User: The target is a CBS domain-containing protein from Actinokineospora, possibly just one domain, and the binder is a nanobody.

Target: MTGSGRVCEVMTGQVVGITPDAPVNVALRLMARSAVRHLPVITGERCVGVLHESDLLWHVWASGNDTTPVTQLMRPATPVVGPPTDVRAAAATMAAAVTDVLLVVDEGRLEGILTATDLVRALAG

Starting design: QVQLVESGGGLVQAGDSLTLSCAASGRTSIIVNSGWFRQHPGKEREFVASINWLDGSTYYADSVKGRFTISRDDVKNMVYLQMNSLKPEDTAVYYCAAHRFYRRLTSARQVNYWGQGTQVTVSS

Here is the predicted structure of the unmutated complex.
């Protein structure tokens, strides 16, 4: 179990993104089409939050409203790591923050996301 | 990861119509917007038209509005550009383009994936 590696080697790159004013139903359709459970919310080149599929589905179920702007439902404080970050350190960050996703940012630019699934895949191989 | 292949270019006369096609393959689930750009000799690529795959909204450059129509076929992962009332000024290499973010595609700098290009020549 050597676990040594960098986030940039195991992360999901080339992520799809969505704007803050988009309605929940658009976000859910995009998640389904792209087979993802997390969606970065982008303003310009900046990521300002992350959508979690479970939060969106819960909102629709509880309120019956699928047109709510995603900016009202995003998690704005998703932890950030850099591409060269050690995978073990990233996993520790994920555990400490009780989250299954980290943003991977370099020079203020979103390079990708790191999910718990990415870490499991890296461990398995 | 995404490959775009254009077809349908050629030589036509002014006033004619022509349809360009763009086939997408690979990891097509990350394509949120598709579009067409064109490059005149000695110029930078300029925006022609774009379409959003999720909601079907379309946008056109002023120079082609009313003459060109962009459309898509979700099942075949195809994007089409129907070009009517062609003018010699429409002569250019036309490129298929794709973009990963849910926002309007109107600038070459936004493009994540390009096709190889197809020549359209309109003679007077």
């Amino acid at each position: 179990m050597t676990g040594s590696g960098r986030v940039c080697e195991v992360m999901t790159g080339q992520v799809v993104g969505i704007t803050p004013d988009a309605p929940v139903n658009v976000a859910l359709r995009l998640m389904a089409r792209s087979a993802v459970r997390h969606l970065p919310v982008i303003t310009g080149e900046r990521c300002v939050g992350v959508l979690h599929e479970s939060d969106l589905l819960w909102h629709v179920w509880a309120s019956g409203n699928d047109t709510t702007p995603v900016t009202q439902l995003m998690r704005p404080a998703t932890p950030v790591v850099g591409p060269p970050t050690d995978v073990r350190a990233a996993a520790a960050t994920m555990a400490a923050a009780v989250t299954d996703v980290l943003l991977v940012v370099d020079e203020g630019r979103l390079e990708g996301i790191l999910t718990a699934t990415d870490l499991v895949r890296a461990l398995a191989g | 990861q995404v490959q775009l292949v254009e077809s349908g270019g050629g030589l036509v006369q002014a006033g004619d119509s022509l349809t360009l096609s763009c086939a997408a393959s690979g990891r097509t689930s990350i394509i949120v917007n598709s579009g067409w750009f064109r490059q005149h000799p000695g110029k930078e690529r300029e925006f022609v038209a774009s379409i959003n795959w999720l909601d079907g909204s379309t946008y056109y450059a002023d120079s082609v509005k009313g003459r060109f129509t962009i459309s898509r076929d979700d099942v075949k992962n195809m994007v089409y550009l129907q070009m009517n009332s062609l003018k010699p000024e429409d002569t250019a290499v036309y490129y298929c383009a794709a973009h990963r973010f849910y926002r309007r595609l109107t600038s070459a700098r936004q493009v994540n994936y390009w096709g190889q290009g197809t020549q359209v020549t309109v003679s007077s």

How does the nanobody sit?

Model: All structures and binding verdicts here come from computation, not measurement. Numbering is sequential along each chain.

In CDR3, Arg100 and Tyr102 pair their backbones with target Gly17, while Phe101 rests against target Val16, Gly17 and Ile42. The CDR1 backbone hydrogen-bonds to target Arg33 and Ser34 on a helix, and CDR2's Leu54 meets target Leu30.

User: What do p.Leu54Val and p.Phe101Val do together?

Model: They are predicted to improve binding greatly, and this becomes the working design. Val54 still meets target Leu30, while Val101 trades target Val16 and Ile42 for Ile18. Binder Ile30, Val32 and Tyr102 gain contacts with target Gln14, Leu30 and Thr19, respectively. Smaller side chains may let the loops settle closer, though neither mutation is isolated.

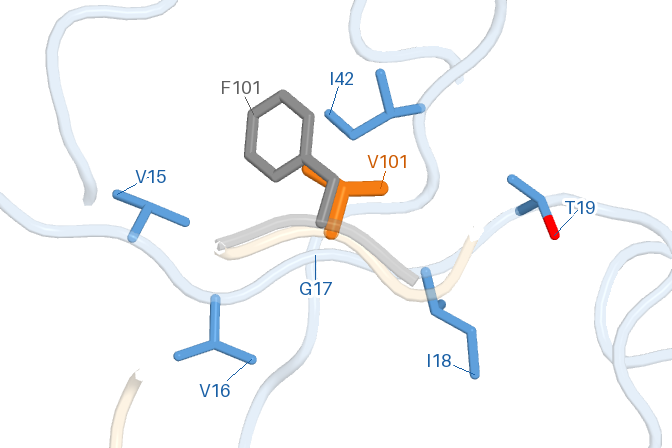
Close-up of p.Phe101Val near target Val16, Gly17, Ile18 and Ile42, with the old side chain gray, the new one orange and target residues blue. Only one of the repeated predictions is pictured each time, with dashes for its possible hydrogen bonds; only those that persist from model to model count as bonds in the text.

User: What about p.Thr28Trp with p.Ile31Gln in CDR1?

Model: This step is predicted to be very damaging and is dropped. Thr28 only grazes target Arg33, and Ile31 binds it through the backbone. The variant has no reliable placement, so it is unclear whether added bulk or a lost hydrophobic side chain matters more.

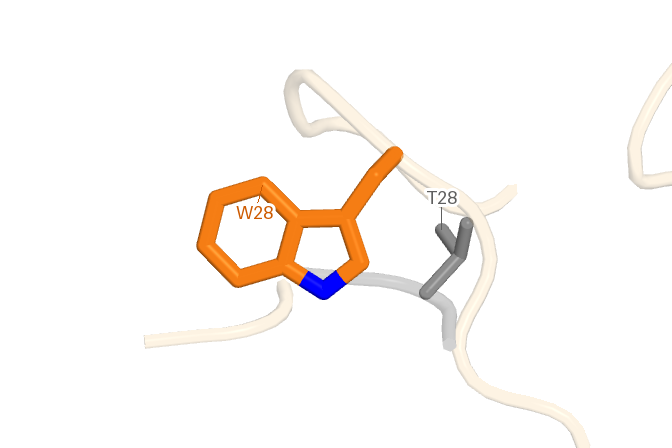
Close-up of p.Thr28Trp, overlaid on the earlier pose, with no target residue near enough to draw.

User: And p.Val54Leu with p.Val101Tyr?

Model: The pair is predicted to impair binding, so both valines stay. Leu54 adds contact with target Arg29, but Tyr101 swaps target Ile18 for Ile42, and binder Val32 loses target Leu30. The extra bulk may hold the loops apart from the target.

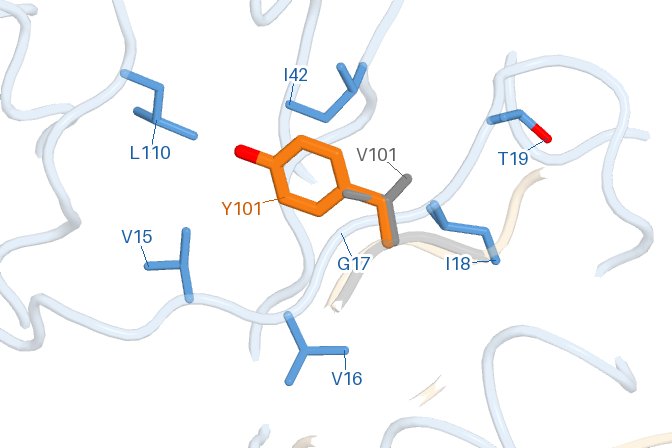
Close-up of p.Val101Tyr with target Gly17, Ile18 and Ile42.

User: How do p.Asn52Ser and p.Ser57Arg in CDR2 fare?

Model: They are predicted to be beneficial and join the working design. Neither position touches the target consistently, before or after. Binder Tyr102 gains a backbone pairing with target Thr19, so the effect may be indirect.

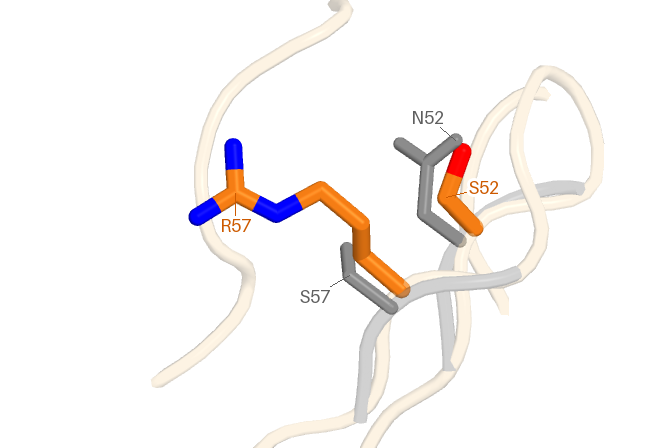
Close-up of p.Asn52Ser and p.Ser57Arg, with no target residue near enough to draw.

User: What follows from p.Val32Ser and p.Tyr113Gly?

Model: A strongly deleterious effect is predicted, and neither is kept. In the working design, Val32 lies against target Leu30 and Tyr113 hydrogen-bonds to target Gln14. The variant finds no dependable pose, plausibly because serine offers little hydrophobic surface and glycine has no side chain to make that bond.

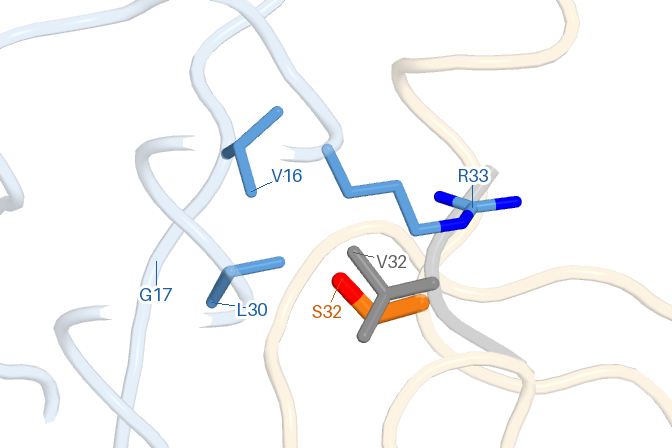
Close-up of p.Val32Ser with target Val16, Gly17, Leu30 and Arg33.

User: Suppose the mutations are p.Ser29Thr and p.Arg100Asp.

Model: That combination is predicted to be very harmful and is discarded. Ser29's backbone normally binds target Arg33 and Ser34, while Arg100 stretches along target Gln14 and Val15, hydrogen-bonding to the latter's backbone. The variant cannot be placed with confidence. Short, acidic aspartate is unlikely to replace arginine's reach or its donor groups.

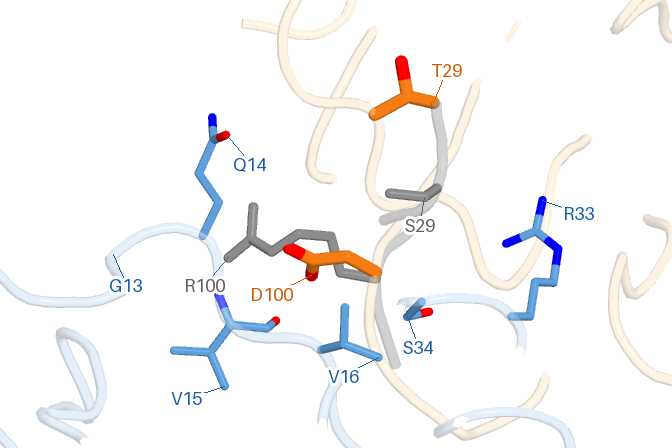
Close-up of p.Arg100Asp and p.Ser29Thr, overlaid on the earlier pose, with target Gln14, Val15, Arg33 and Ser34.

User: And p.Ser29Thr with p.Tyr102Val?

Model: These are predicted to impair binding severely, leaving the working design unchanged. Thr29 keeps the bond to target Ser34, but binder Thr28 takes over the one to Arg33. Val102 gains target Leu30 while losing Ala22 and the backbone pairing with Thr19, and binder Val101 leaves target Ile18. Valine may underfill the tyrosine's hydrophobic site, although threonine could share the blame.

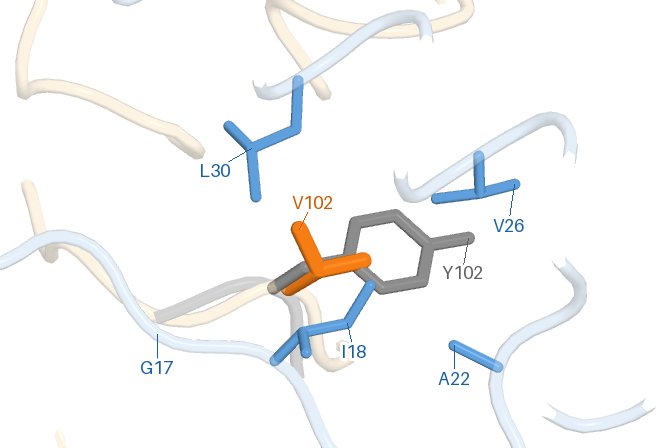
Close-up of p.Tyr102Val with target Ile18, Ala22, Val26 and Leu30.

User: What happens with p.His99Glu and p.Arg104Pro in CDR3?

Model: This step is predicted to be advantageous, and both enter the working design. Neither position has a lasting target contact in either form, and binder Tyr102 even loses one hydrogen bond to target Thr19. Proline might stiffen the loop, but the contacts do not explain the gain.

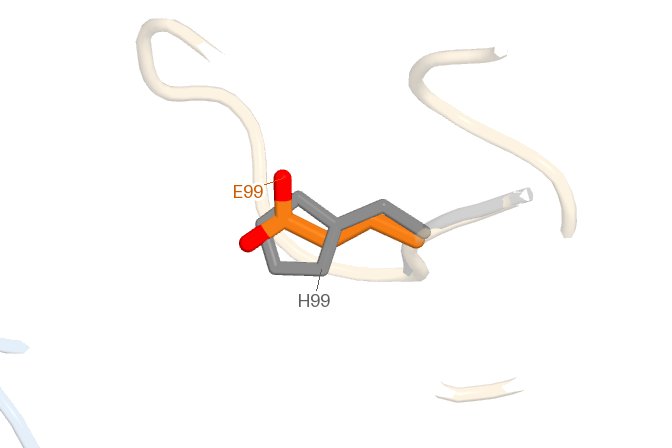
Close-up of p.His99Glu, with no target residue near enough to draw.

User: How about p.Val54Leu with p.Val101Gly?

Model: Together they are predicted to be highly damaging, so the valines remain. By now Val54 touches target Arg29 and Leu30, and Val101 covers target Gly17, Ile18 and Ile42. The variant's position is unresolved. Glycine would remove that hydrophobic cover and could loosen the loop.

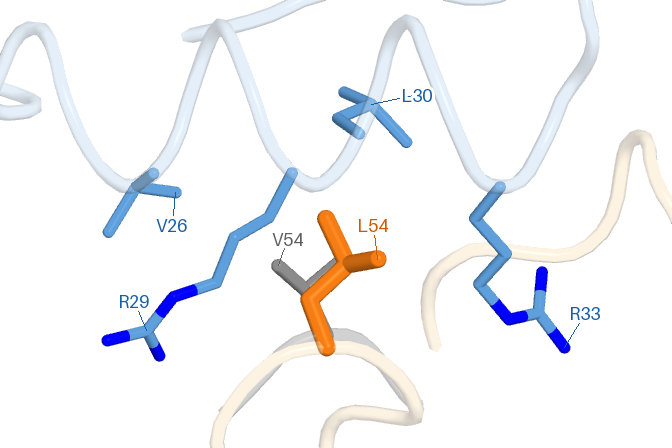
Close-up of p.Val54Leu, overlaid on the earlier pose, with target Val26, Arg29, Leu30 and Arg33.

User: What if p.Val54Leu and p.Val101Phe restore the starting residues?

Model: The reversal is predicted to be deleterious and is not kept. Leu54 hydrogen-bonds to target Arg29 through its backbone, and binder Arg103 gains target Ile42. However, Phe101 loses target Ile18 and binder Val32 loses target Leu30. The same losses accompany Leu54 with Tyr101, suggesting that the compact valine pair fits better.

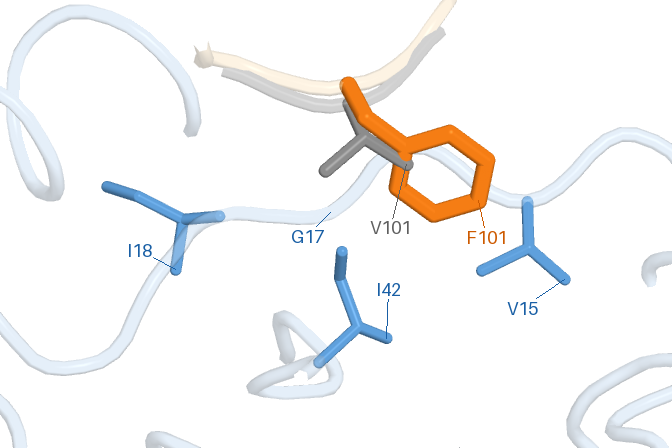
Close-up of p.Val101Phe with target Gly17, Ile18 and Ile42.

User: What do p.Arg100Ile and p.Arg109His do?

Model: They are predicted to be harmful, and both arginines stay. Ile100 preserves the backbone pairing with target Gly17 but gives up Gln14 and Val15, including the hydrogen bond. His109 loses only a glancing contact with target Glu45, so position 100 seems the likelier cause.

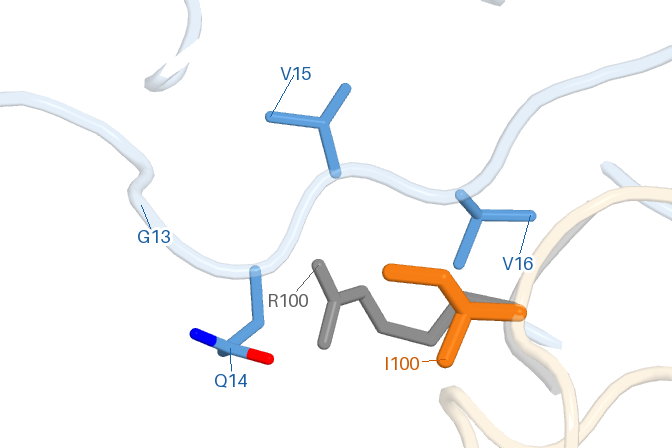
Close-up of p.Arg100Ile with target Gly13, Gln14, Val15 and Val16.

User: And p.Trp53Asp with p.Val101Leu?

Model: This pair is predicted to impair binding and is set aside. Where Trp53 leans on target Arg33, Asp53 adds a salt bridge and a backbone hydrogen bond. Leu101 keeps valine's partners. Yet binder Ser29 loses its bond to target Arg33, binder Arg103 loses its bond to target Gly44, and binder Arg72 comes near target Arg33, a like charge. These costs may outweigh the salt bridge.

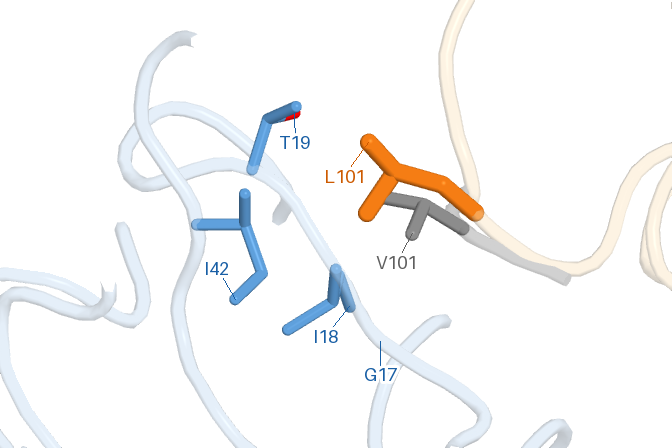
Close-up of p.Val101Leu with target Gly17, Ile18, Thr19 and Ile42.

User: How do p.Arg100Phe and p.Tyr102Trp fare?

Model: They are predicted to be severely deleterious, and the working design stands. Phe100 retains only the backbone pairing with target Gly17. Trp102 covers target Ile18, Ala22 and Val26 as tyrosine does, but loses the pairing with Thr19. Two bulky rings may fit poorly along this stretch of backbone.

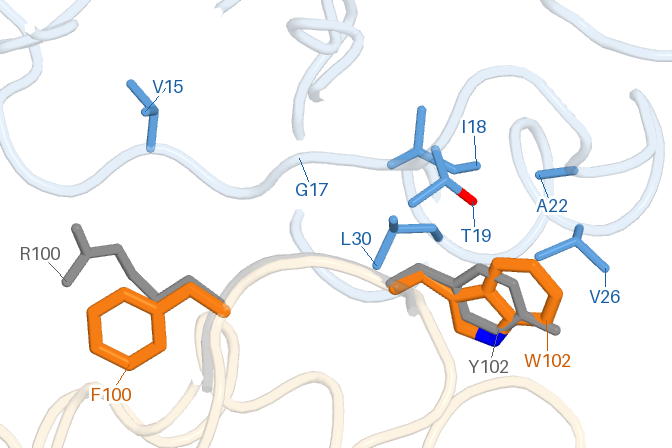
Close-up of p.Tyr102Trp and p.Arg100Phe with target Val15, Gly17, Ile18, Thr19, Ala22 and Val26.

User: And p.Arg100Met with p.Tyr102Trp?

Model: This is predicted to be damaging, though less so, and is also dropped. Met100 keeps contact with target Gln14 and Val15 but lacks arginine's hydrogen bond, while Trp102 retains the pairing with target Thr19. Only position 100 differs from the previous step, so a long, flexible chain appears to suit it better than a ring.

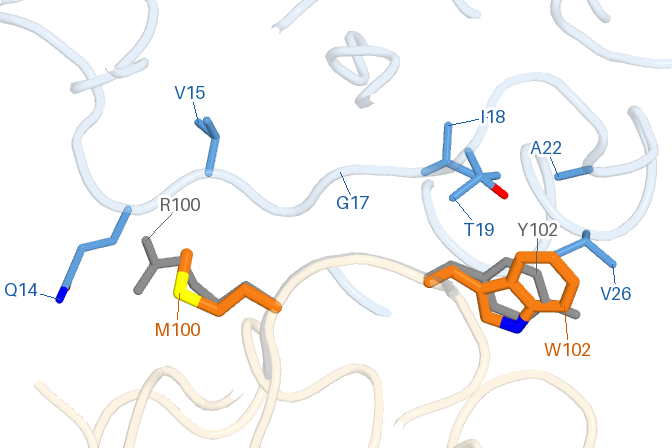
Close-up of p.Tyr102Trp and p.Arg100Met with target Gln14, Val15, Ile18, Thr19, Ala22 and Val26.

User: What about p.Asp55Phe with p.Tyr102Leu?

Model: They are predicted to be very harmful and are not adopted. Phe55 settles against target Val26, which Asp55 only brushes. Leu102 gains target Leu30 but loses Ala22, Val26 and the pairing with Thr19, and binder Val54 loses target Leu30. As with valine, an aliphatic side chain seems a poor substitute for the ring, though Phe55 may contribute.

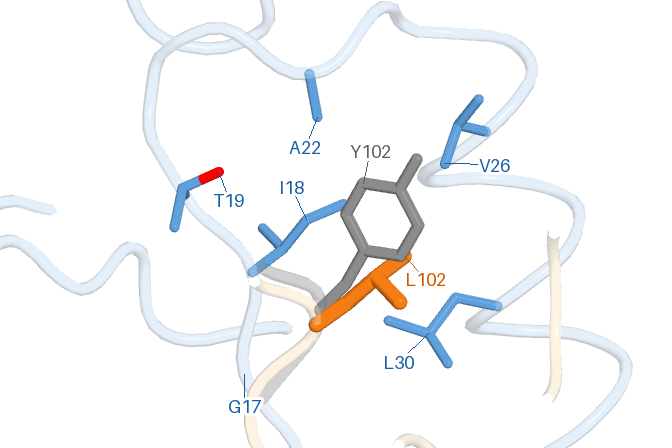
Close-up of p.Tyr102Leu with target Ile18, Thr19, Ala22, Val26 and Leu30.

User: Which design is best overall, and what does this target want?

Model: The best carries p.Asn52Ser, p.Leu54Val, p.Ser57Arg, p.His99Glu, p.Phe101Val and p.Arg104Pro. It has a confidently modelled interface and is predicted to bind far better than the starting design.

Final design: QVQLVESGGGLVQAGDSLTLSCAASGRTSIIVNSGWFRQHPGKEREFVASISWVDGRTYYADSVKGRFTISRDDVKNMVYLQMNSLKPEDTAVYYCAAERVYRPLTSARQVNYWGQGTQVTVSS

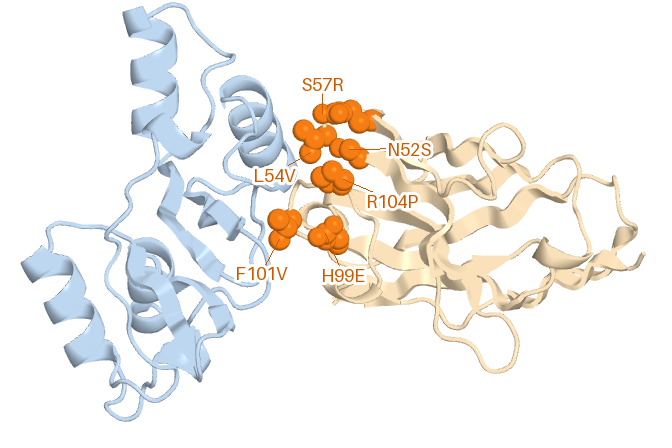
The whole final complex, with the target pale blue, the binder pale orange and side chains that differ from the start as orange spheres.

The predictions favor a CDR3 backbone paired with target Gly17 and Thr19. Binder position 100 suits arginine, long enough to follow target Gln14 and Val15 and able to donate a hydrogen bond. Position 101 suits compact valine over target Ile18 and Ile42, and position 102 suits tyrosine against target Ile18, Ala22 and Val26. Binder Arg103 and Tyr113 add hydrogen bonds to target Gly44 and Gln14.

At the helix, they favor small hydrophobic residues at binder positions 32 and 54 against target Leu30, with Trp53 and the CDR1 backbone engaging target Arg33.

They disfavor replacing binder Arg100 or Tyr102, placing glycine or a ring at 101, and gaining a salt bridge at the expense of existing hydrogen bonds. Because the mutations come in pairs, most of these single-position preferences remain inferences.